The target is the ribonuclease P protein component from Eubacteriales.

Target sequence (residues named without a prefix): MKFTTSLKKNHEFKRVYTRGKSVASSHVVLYCLKNGYNANRLGITVGSKVGNAVIRNRVRRRLKEIYRISEDMFSKGWDLVLVSRVRAGEADFKEIRSDFLQVAAKLGLVKQPGLKKEC

Starting antibody Fv (heavy chain H:, light chain L:, each numbered sequentially): VH: QVKLVQSGAEVKKPGASVKVSCKASGYTLIDHDYAWVRQAPGQGLEWIGEIIAVDGSANYAQKFQGRATMTADTSTSTVYMELSSLRSEDTAVYYCARVHHIFEYFEVWGQGTTVTVSS VL: DIQMTQSPSSLSASVGDRVTITCQASQDIDDNLNWYQQKPGKAPKLLIYYADDLASGVPSRFSGSGSGTDYTFTISSLQPEDIATYYCQQSYSYPDTFGGGTKVEIK

Modelled complex:
């Protein structure tokens, strides 16, 4: 992670999912809330209905990795909560990643694609 | 302004089917999941099942497996529950509810639809 | 399926009394326990989620506690408008299941 740390405390998660904006897909929901810093914070939640502990841990690792490989695309200044939906327990990595990128784009969290051309 | 509005009361004979509608307004239907819960006269709440509106997959209580069918129609922002082979024991108020993404409690309820099955 | 045993099935108390309702799950549900209030002729209303979190707009006299298999719902000072039936619901695994309900009446 280059500019992202973890959300750690329950009240930090609660603030994001109660006050933030969200977009859902088949496999994930992404919540976002402006934080006022030049950095991001990421919380990951995998619900009990996703599967047993082995399945939930695998999904959590995949979600973390999906964000990590995409971090450079993200605008800074956001507290994020990334939630697995039930279908994520049986999905391929690429399906989950595709959904993640789609919801992030819909929330306006992805940087403008033309920045490099203007350099 | 976020709300669920259900179809009107139904009177059916044993052996018939009923299809209850639940129209979502104030938000995008497929961003959420929906539960159906019923309550027989003088009785408690009974979970029938849940539909994941984005892909139409559903989970049913064993008691209703094979008799209940849940569907979603994005063009009308409506979810449906159809119950076949009706019996007098199916006389109840049928509720739809929007399911919270994280804690899976029922955050928004429809007003209920009374279904009466009489011989 | 997870069975939810809710006690008592009914109670009668005076205004101002402390009211306590319990739910016991047939297995550990990891705080995935929600409480609803239902008044006659109305849909249920969420009061408490995740065992002890108060839903938005719910008066502070309502509270939840517990963990594992044993959960408690409390009204610290019963009010006339609290006449209702209360239900617990586990959201830990499919199928979701409700407790049998507790009818609360004023003496």
């Amino acid at each position: 992670m280059k500019f992202t740390t973890s959300l750690k405390k329950n009240h930090e998660f609660k603030r994001v999912y109660t006050r933030g904006k969200s977009v859902a897909s088949s496999h994930v929901v992404l919540y976002c809330l402006k934080n006022g810093y030049n950095a991001n914070r990421l919380g990951i939640t995998v619900g009990s209905k996703v599967g047993n502990a082995v399945i939930r841990n695998r999904v959590r690792r995949r979600l973390k990795e999906i964000y990590r490989i995409s971090e450079d695309m993200f605008s800074k200044g956001w507290d994020l909560v990334l939630v697995s939906r039930v279908r994520a327990g049986e999905a391929d990595f690429k399906e989950i990643r595709s959904d993640f990128l789609q919801v992030a784009a819909k929330l306006g969290l992805v940087k403008q694609p033309g920045l490099k051309k203007e350099c | 302004q976020v709300k669920l509005v259900q179809s009107g009361a139904e009177v059916k004979k044993p052996g018939a089917s009923v299809k209850v509608s639940c129209k979502a307004s104030g938000y995008t239907l497929i961003d959420h999941d929906y539960a159906w819960v019923r309550q027989a006269p003088g009785q408690g709440l009974e979970w029938i099942g849940e539909i994941i509106a984005v892909d139409g997959s559903a989970n049913y209580a064993q008691k209703f497996q094979g008799r209940a069918t849940m569907t979603a129609d994005t063009s009308t922002s409506t979810v449906y529950m159809e119950l076949s082979s009706l019996r007098s024991e199916d006389t109840a108020v049928y509720y739809c509810a929007r399911v919270h993404h994280i804690f899976e409690y029922f955050e928004v309820w429809g007003q209920g639809t009374t279904v009466t099955v009489s011989s | 399926d997870i069975q939810m045993t809710q006690s008592p099935s009914s109670l009668s108390a005076s205004v101002g009394d402390r009211v306590t309702i319990t739910c016991q799950a047939s297995q550990d549900i990891d705080d995935n326990l929600n409480w609803y209030q239902q008044k006659p002729g109305k849909a249920p209303k969420l009061l408490i989620y995740y065992a002890d979190d108060l839903a938005s707009g719910v008066p502070s006299r309502f509270s939840g506690s517990g963990s594992g298999t044993d959960y408690t719902f409390t009204i610290s000072s019963l009010q006339p408008e609290d006449i209702a039936t209360y239900y617990c619901q586990q959201s830990y695994s499919y199928p979701d299941t409700f407790g049998g309900g507790t009818k609360v009446e004023i003496k």

All structures and binding effects described here are computed predictions, and none has been measured.

## Mutant 1: H:Asp31 and H:Ser57

Q: H:Asp31 in CDR-H1 only grazes the target's Ala24, as H:Ser57 in CDR-H2 does Arg87. What happens with H:Asp31 to Asn and H:Ser57 to Tyr?

A: The pair is predicted to be beneficial and becomes the reference, on which the next mutants are built and judged. H:Asn31 hydrogen-bonds to the backbone of Ser22 and Ala24 and rests against Val23. H:Tyr57 lies against Arg87, and H:His101 gains contact with Tyr31. Both mutations plausibly tighten loose contacts, but their contributions cannot be separated.

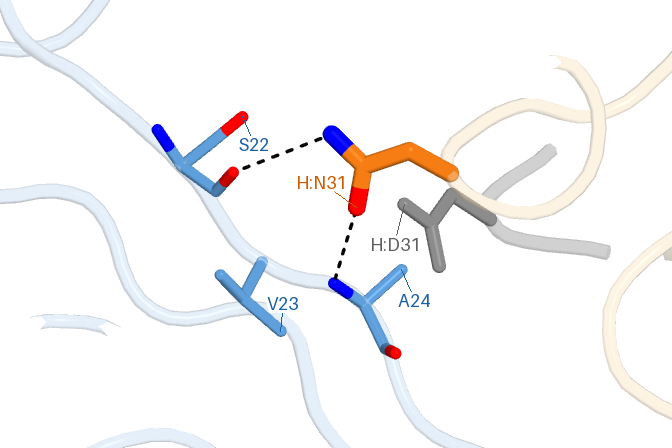
H:Asp31 to Asn, with the old side chain gray, the new one orange, and the target's Ser22, Val23 and Ala24 blue. Each close-up shows one of several predicted models, with close polar atoms joined by dashes; the description keeps to bonds found in a majority of the models.

## Mutant 2: L:Leu54 and L:Asp96

Q: L:Leu54 in CDR-L2 brushes Lys14, and L:Asp96 in CDR-L3 forms a salt bridge with Lys49. How do L:Leu54 to Gln and L:Asp96 to Trp fare?

A: They are predicted to be strongly deleterious. L:Gln54 has no lasting target contact, and L:Trp96 meets Lys49 without balancing its charge. H:Asn31 also loses its Ser22 and Val23 contacts. The missing salt bridge is a likely contributor.

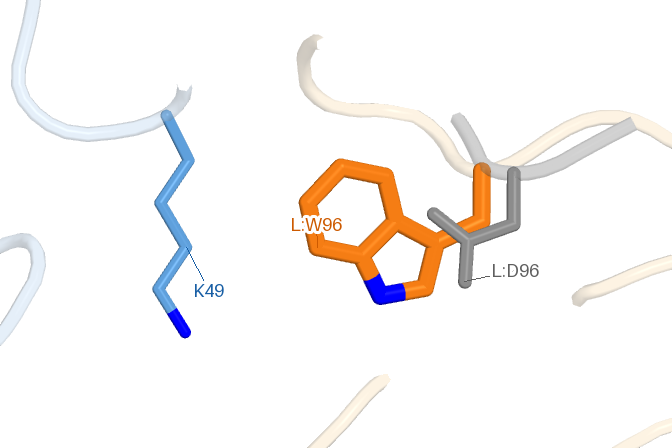
L:Asp96 to Trp beside Lys49.

## Mutant 3: H:Phe103 and L:Asp96

Q: H:Phe103 in CDR-H3 sits against Tyr17. What if H:Phe103 to Leu accompanies L:Asp96 to Glu, which lengthens the acid paired with Lys49?

A: This mutant is predicted to be deleterious. L:Glu96 keeps the salt bridge, and new hydrogen bonds link H:His101 to Tyr31 and the L:Ser91 backbone to Lys49. However, H:Leu103 hardly reaches Tyr17. Lost aromatic packing may outweigh the gains, though the longer acid could also carry a cost.

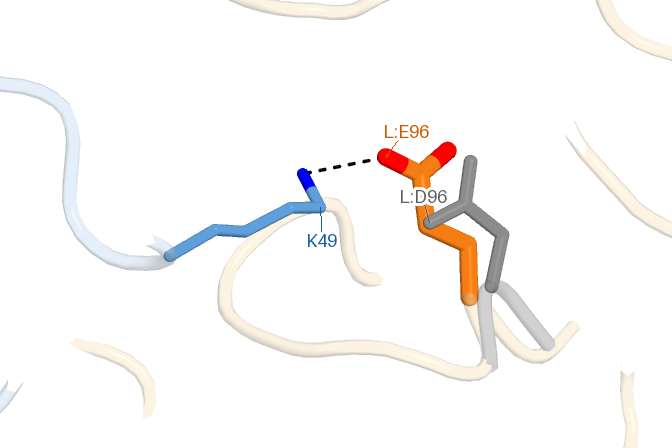
L:Asp96 to Glu beside Lys49.

## Mutant 4: H:Asn31

Q: H:Asn31 hydrogen-bonds to the target strand at Ser22 and Ala24. What does H:Asn31 to Phe do?

A: It is predicted to be deleterious. The ring contacts Ala24 and Ser25, the residue's backbone hydrogen-bonds to Arg85, and other contacts shift: H:Asp55 loses its bond to Ser26, and H:His100 its packing with Tyr17. The strand's backbone seems better served by a side-chain amide that can hydrogen-bond to it.

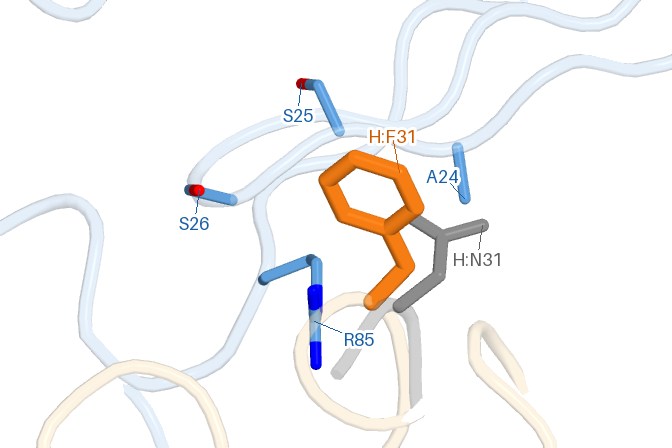
H:Asn31 to Phe near Ala24, Ser25, Ser26 and Arg85, with the old binder superimposed on the new pose.

## Mutant 5: H:Ile52

Q: H:Ile52 in CDR-H2 makes only glancing contact with Arg85. What should we expect from H:Ile52 to Tyr?

A: The mutation is predicted to be beneficial and joins the reference. H:Tyr52 packs against Arg85, probably because a broad, flat ring suits arginine better than a branched aliphatic chain does.

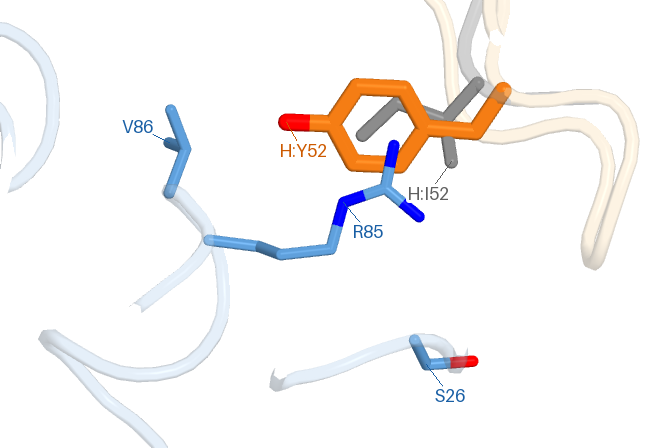
H:Ile52 to Tyr near Ser26, Arg85 and Val86.

## Mutant 6: H:Ile102 and L:Tyr49

Q: H:Ile102 in CDR-H3 nestles among Tyr17, Tyr31 and Val83, while framework residue L:Tyr49 skims Lys14 and Tyr17. What follows from H:Ile102 to Arg and L:Tyr49 to Leu?

A: Together they are predicted to be strongly deleterious. H:Arg102 contacts Tyr17 and Thr45 but leaves Tyr31 and Val83. L:Leu49 makes no stable contact, although L:Asp53 gains a salt bridge with Lys14. A charge probably fits poorly on this largely hydrophobic patch, but the loss of L:Tyr49 may matter too.

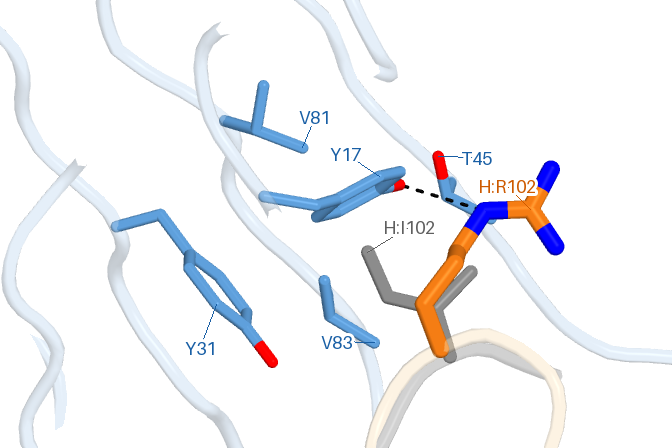
H:Ile102 to Arg with Tyr17, Tyr31, Thr45, Val81 and Val83.

## Mutant 7: H:Tyr57 and L:Ser91

Q: H:Tyr57 rests on Arg87, and L:Ser91 in CDR-L3 lightly touches Ser48 and Lys49. What is the effect of H:Tyr57 to Glu and L:Ser91 to Asp?

A: The effect is predicted to be strongly deleterious. H:Glu57 still contacts Arg87, and L:Asp91 remains at the edge of contact. Neither forms a salt bridge, so the acids may pay for shedding water and get little back.

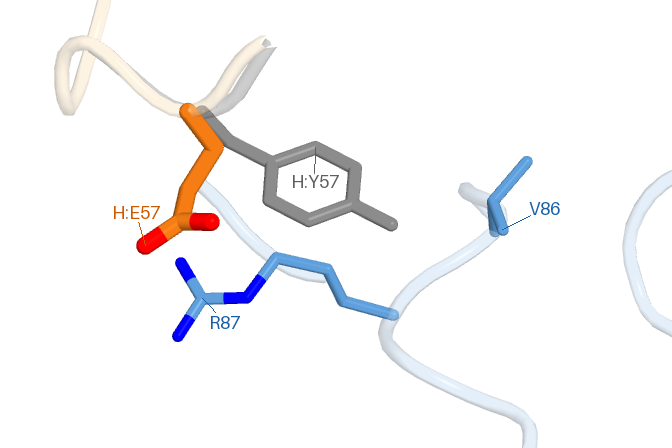
H:Tyr57 to Glu beside Val86 and Arg87.

## Mutant 8: H:Leu29 and H:His100

Q: H:Leu29 in CDR-H1 has no consistent target contact, while H:His100 in CDR-H3 leans on Tyr17. How about H:Leu29 to Phe and H:His100 to Phe?

A: This combination is predicted to be beneficial, and both mutations enter the reference. H:Phe100 keeps the Tyr17 contact, where a less polar ring may pack better. H:Phe29 still does not engage the target, though an indirect contribution is possible.

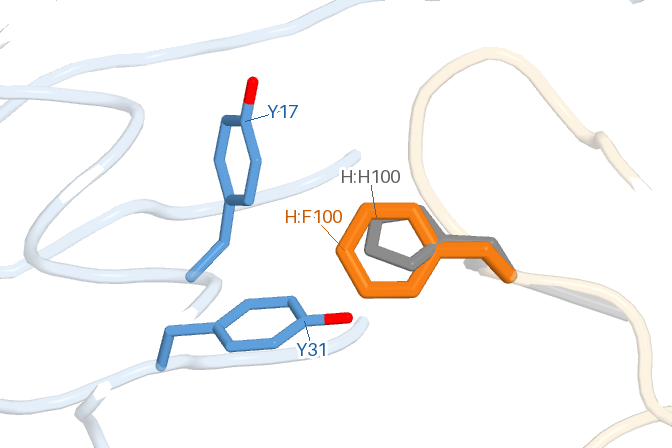
H:His100 to Phe near Tyr17 and Tyr31.

## Mutant 9: L:Ser91

Q: L:Ser91 just reaches Ser48 and Lys49. What does L:Ser91 to Leu do on its own?

A: It is predicted to be strongly deleterious. Leucine makes the same faint contacts, so these do not explain the result. The position may have room only for a small side chain.

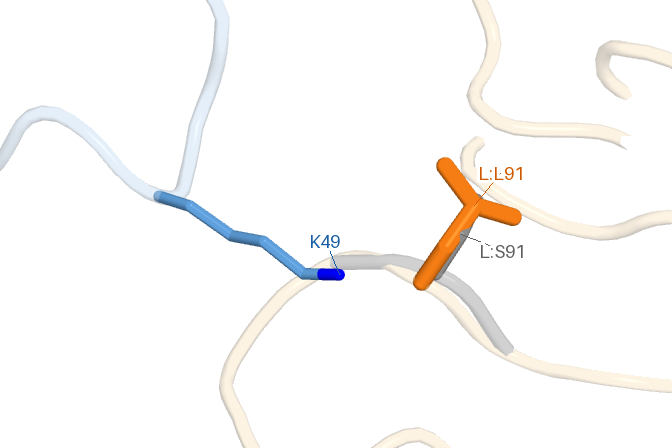
L:Ser91 to Leu beside Lys49.

## Mutant 10: H:Tyr57 and L:Ser91

Q: With H:Tyr57 against Arg87 and L:Ser91 grazing Ser48 and Lys49, what comes of H:Tyr57 to Phe and L:Ser91 to Arg?

A: The mutant is predicted to be strongly deleterious. H:Phe57 preserves the Arg87 packing, but L:Arg91 puts a positive charge near Lys49, and H:Glu104 loses its salt bridge to that lysine. Bulk and repulsion at L:91 are plausible causes, although removal of the H:Tyr57 hydroxyl is not tested alone.

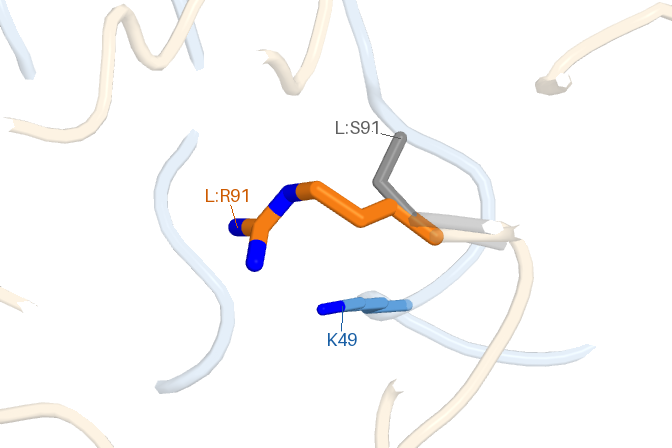
L:Ser91 to Arg beside Lys49.

## Mutant 11: H:Phe100 and L:Asp31

Q: H:Phe100 lies against Tyr17, and L:Asp31 in CDR-L1 has no regular partner on the target. What do H:Phe100 to Gly and L:Asp31 to Gly bring?

A: The two are predicted to be deleterious. Neither glycine holds a target contact. Removing a ring from Tyr17 is the simplest explanation, and added loop flexibility may contribute.

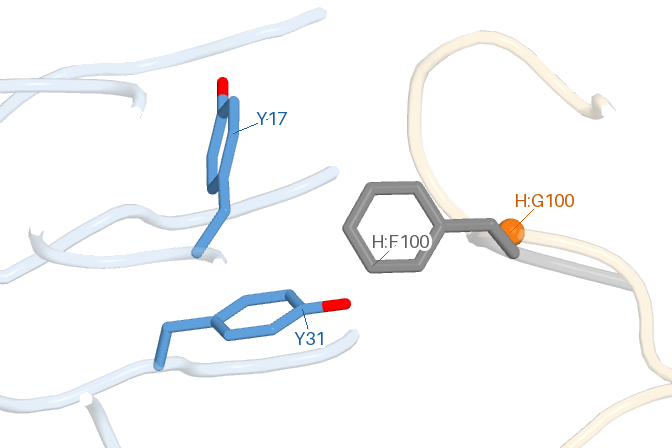
H:Phe100 to Gly near Tyr17 and Tyr31.

## Mutant 12: H:Tyr52 and H:Asp55

Q: In CDR-H2, H:Tyr52 packs against Arg85, while H:Asp55 hydrogen-bonds to Ser26 and forms a salt bridge with Arg87. How does H:Tyr52 to Asn with H:Asp55 to Asn compare?

A: Against the reference, it is predicted to be strongly deleterious. H:Asn52 hydrogen-bonds to Arg85, and H:Asn55 merely rests on Ser26. The new bond apparently cannot replace the ring's packing and the acid's interactions.

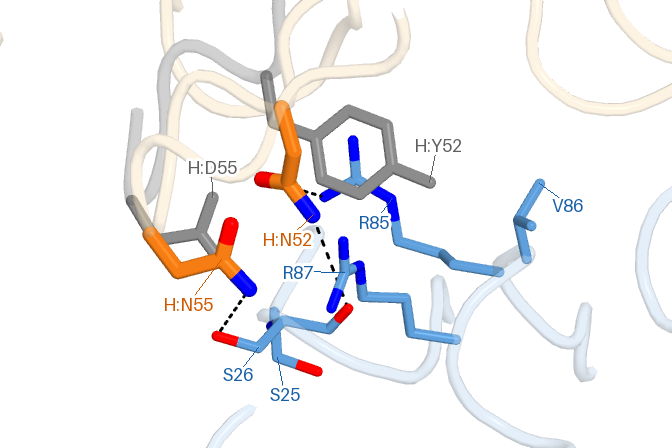
H:Tyr52 to Asn and H:Asp55 to Asn with Ser25, Ser26, Arg85, Val86 and Arg87.

## Mutant 13: H:Val54 and H:Tyr57

Q: H:Val54 in CDR-H2 contacts Ser25, and H:Tyr57 contacts Arg87. Where do H:Val54 to Leu and H:Tyr57 to Glu lead?

A: The result is predicted to be strongly deleterious. Both residues keep their partners, so the contacts offer no clear cause. Both mutants carrying H:Glu57 fare badly, hinting that Arg87 prefers a ring here, but each includes a second mutation.

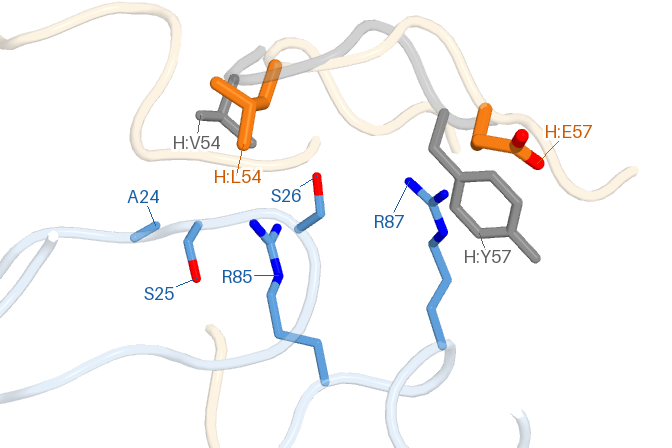
H:Val54 to Leu and H:Tyr57 to Glu with Ala24, Ser25, Ser26, Arg85 and Arg87.

## Mutant 14: H:Tyr52 and H:His101

Q: H:Tyr52 lies on Arg85, and H:His101 in CDR-H3 on Val29 and Tyr31. What happens with H:Tyr52 to Glu and H:His101 to Leu?

A: This pair is predicted to be strongly deleterious, even though H:Glu52 forms salt bridges with Arg85 and Arg87. H:Leu101 keeps Val29 but trades Tyr31 for Val83. The new charge pairs seem unable to make up for losing one or both rings.

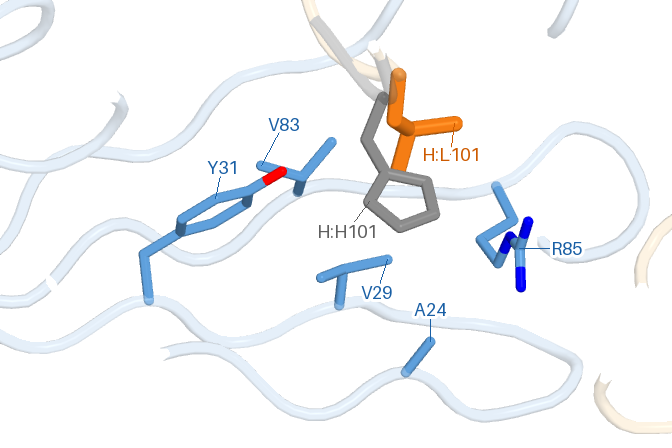
H:His101 to Leu with Ala24, Val29, Tyr31, Val83 and Arg85.

## What the predictions favor

The best design is mutant 8, whose predicted binding is far better than that of the starting Fv. It carries H:Leu29 to Phe, H:Asp31 to Asn, H:Ile52 to Tyr, H:Ser57 to Tyr and H:His100 to Phe, and its interface is modelled with confidence.

Final sequence: VH: QVKLVQSGAEVKKPGASVKVSCKASGYTFINHDYAWVRQAPGQGLEWIGEIYAVDGYANYAQKFQGRATMTADTSTSTVYMELSSLRSEDTAVYYCARVFHIFEYFEVWGQGTTVTVSS VL: DIQMTQSPSSLSASVGDRVTITCQASQDIDDNLNWYQQKPGKAPKLLIYYADDLASGVPSRFSGSGSGTDYTFTISSLQPEDIATYYCQQSYSYPDTFGGGTKVEIK

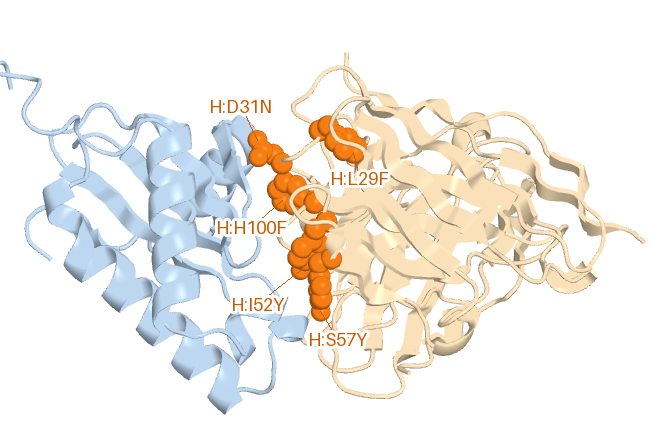
The final complex, with the target pale blue, the binder pale orange, and side chains that differ from the start as orange spheres.

The predictions favor rings against the target's arginines: tyrosine at H:52 for Arg85 and, less certainly, at H:57 for Arg87, with H:Asp33 and H:Asp55 supplying the countercharges. They also favor an amide at H:31 for the backbone of Ser22 and Ala24.

The patch of Tyr17, Val29, Tyr31 and Val83 is best covered by aromatic and hydrophobic side chains, here H:Phe100, H:His101, H:Ile102 and H:Phe103. Lys49 is held by the acids H:Glu104 and L:Asp96 together with L:Tyr94, while L:Tyr92 engages Ser48.

The single mutants argue against a bulky residue in place of L:Ser91 and against phenylalanine at H:31. The double mutants more tentatively warn against putting charge into the hydrophobic patch, removing existing salt bridges, or exchanging a well-packed ring for an acid simply because its partner is basic.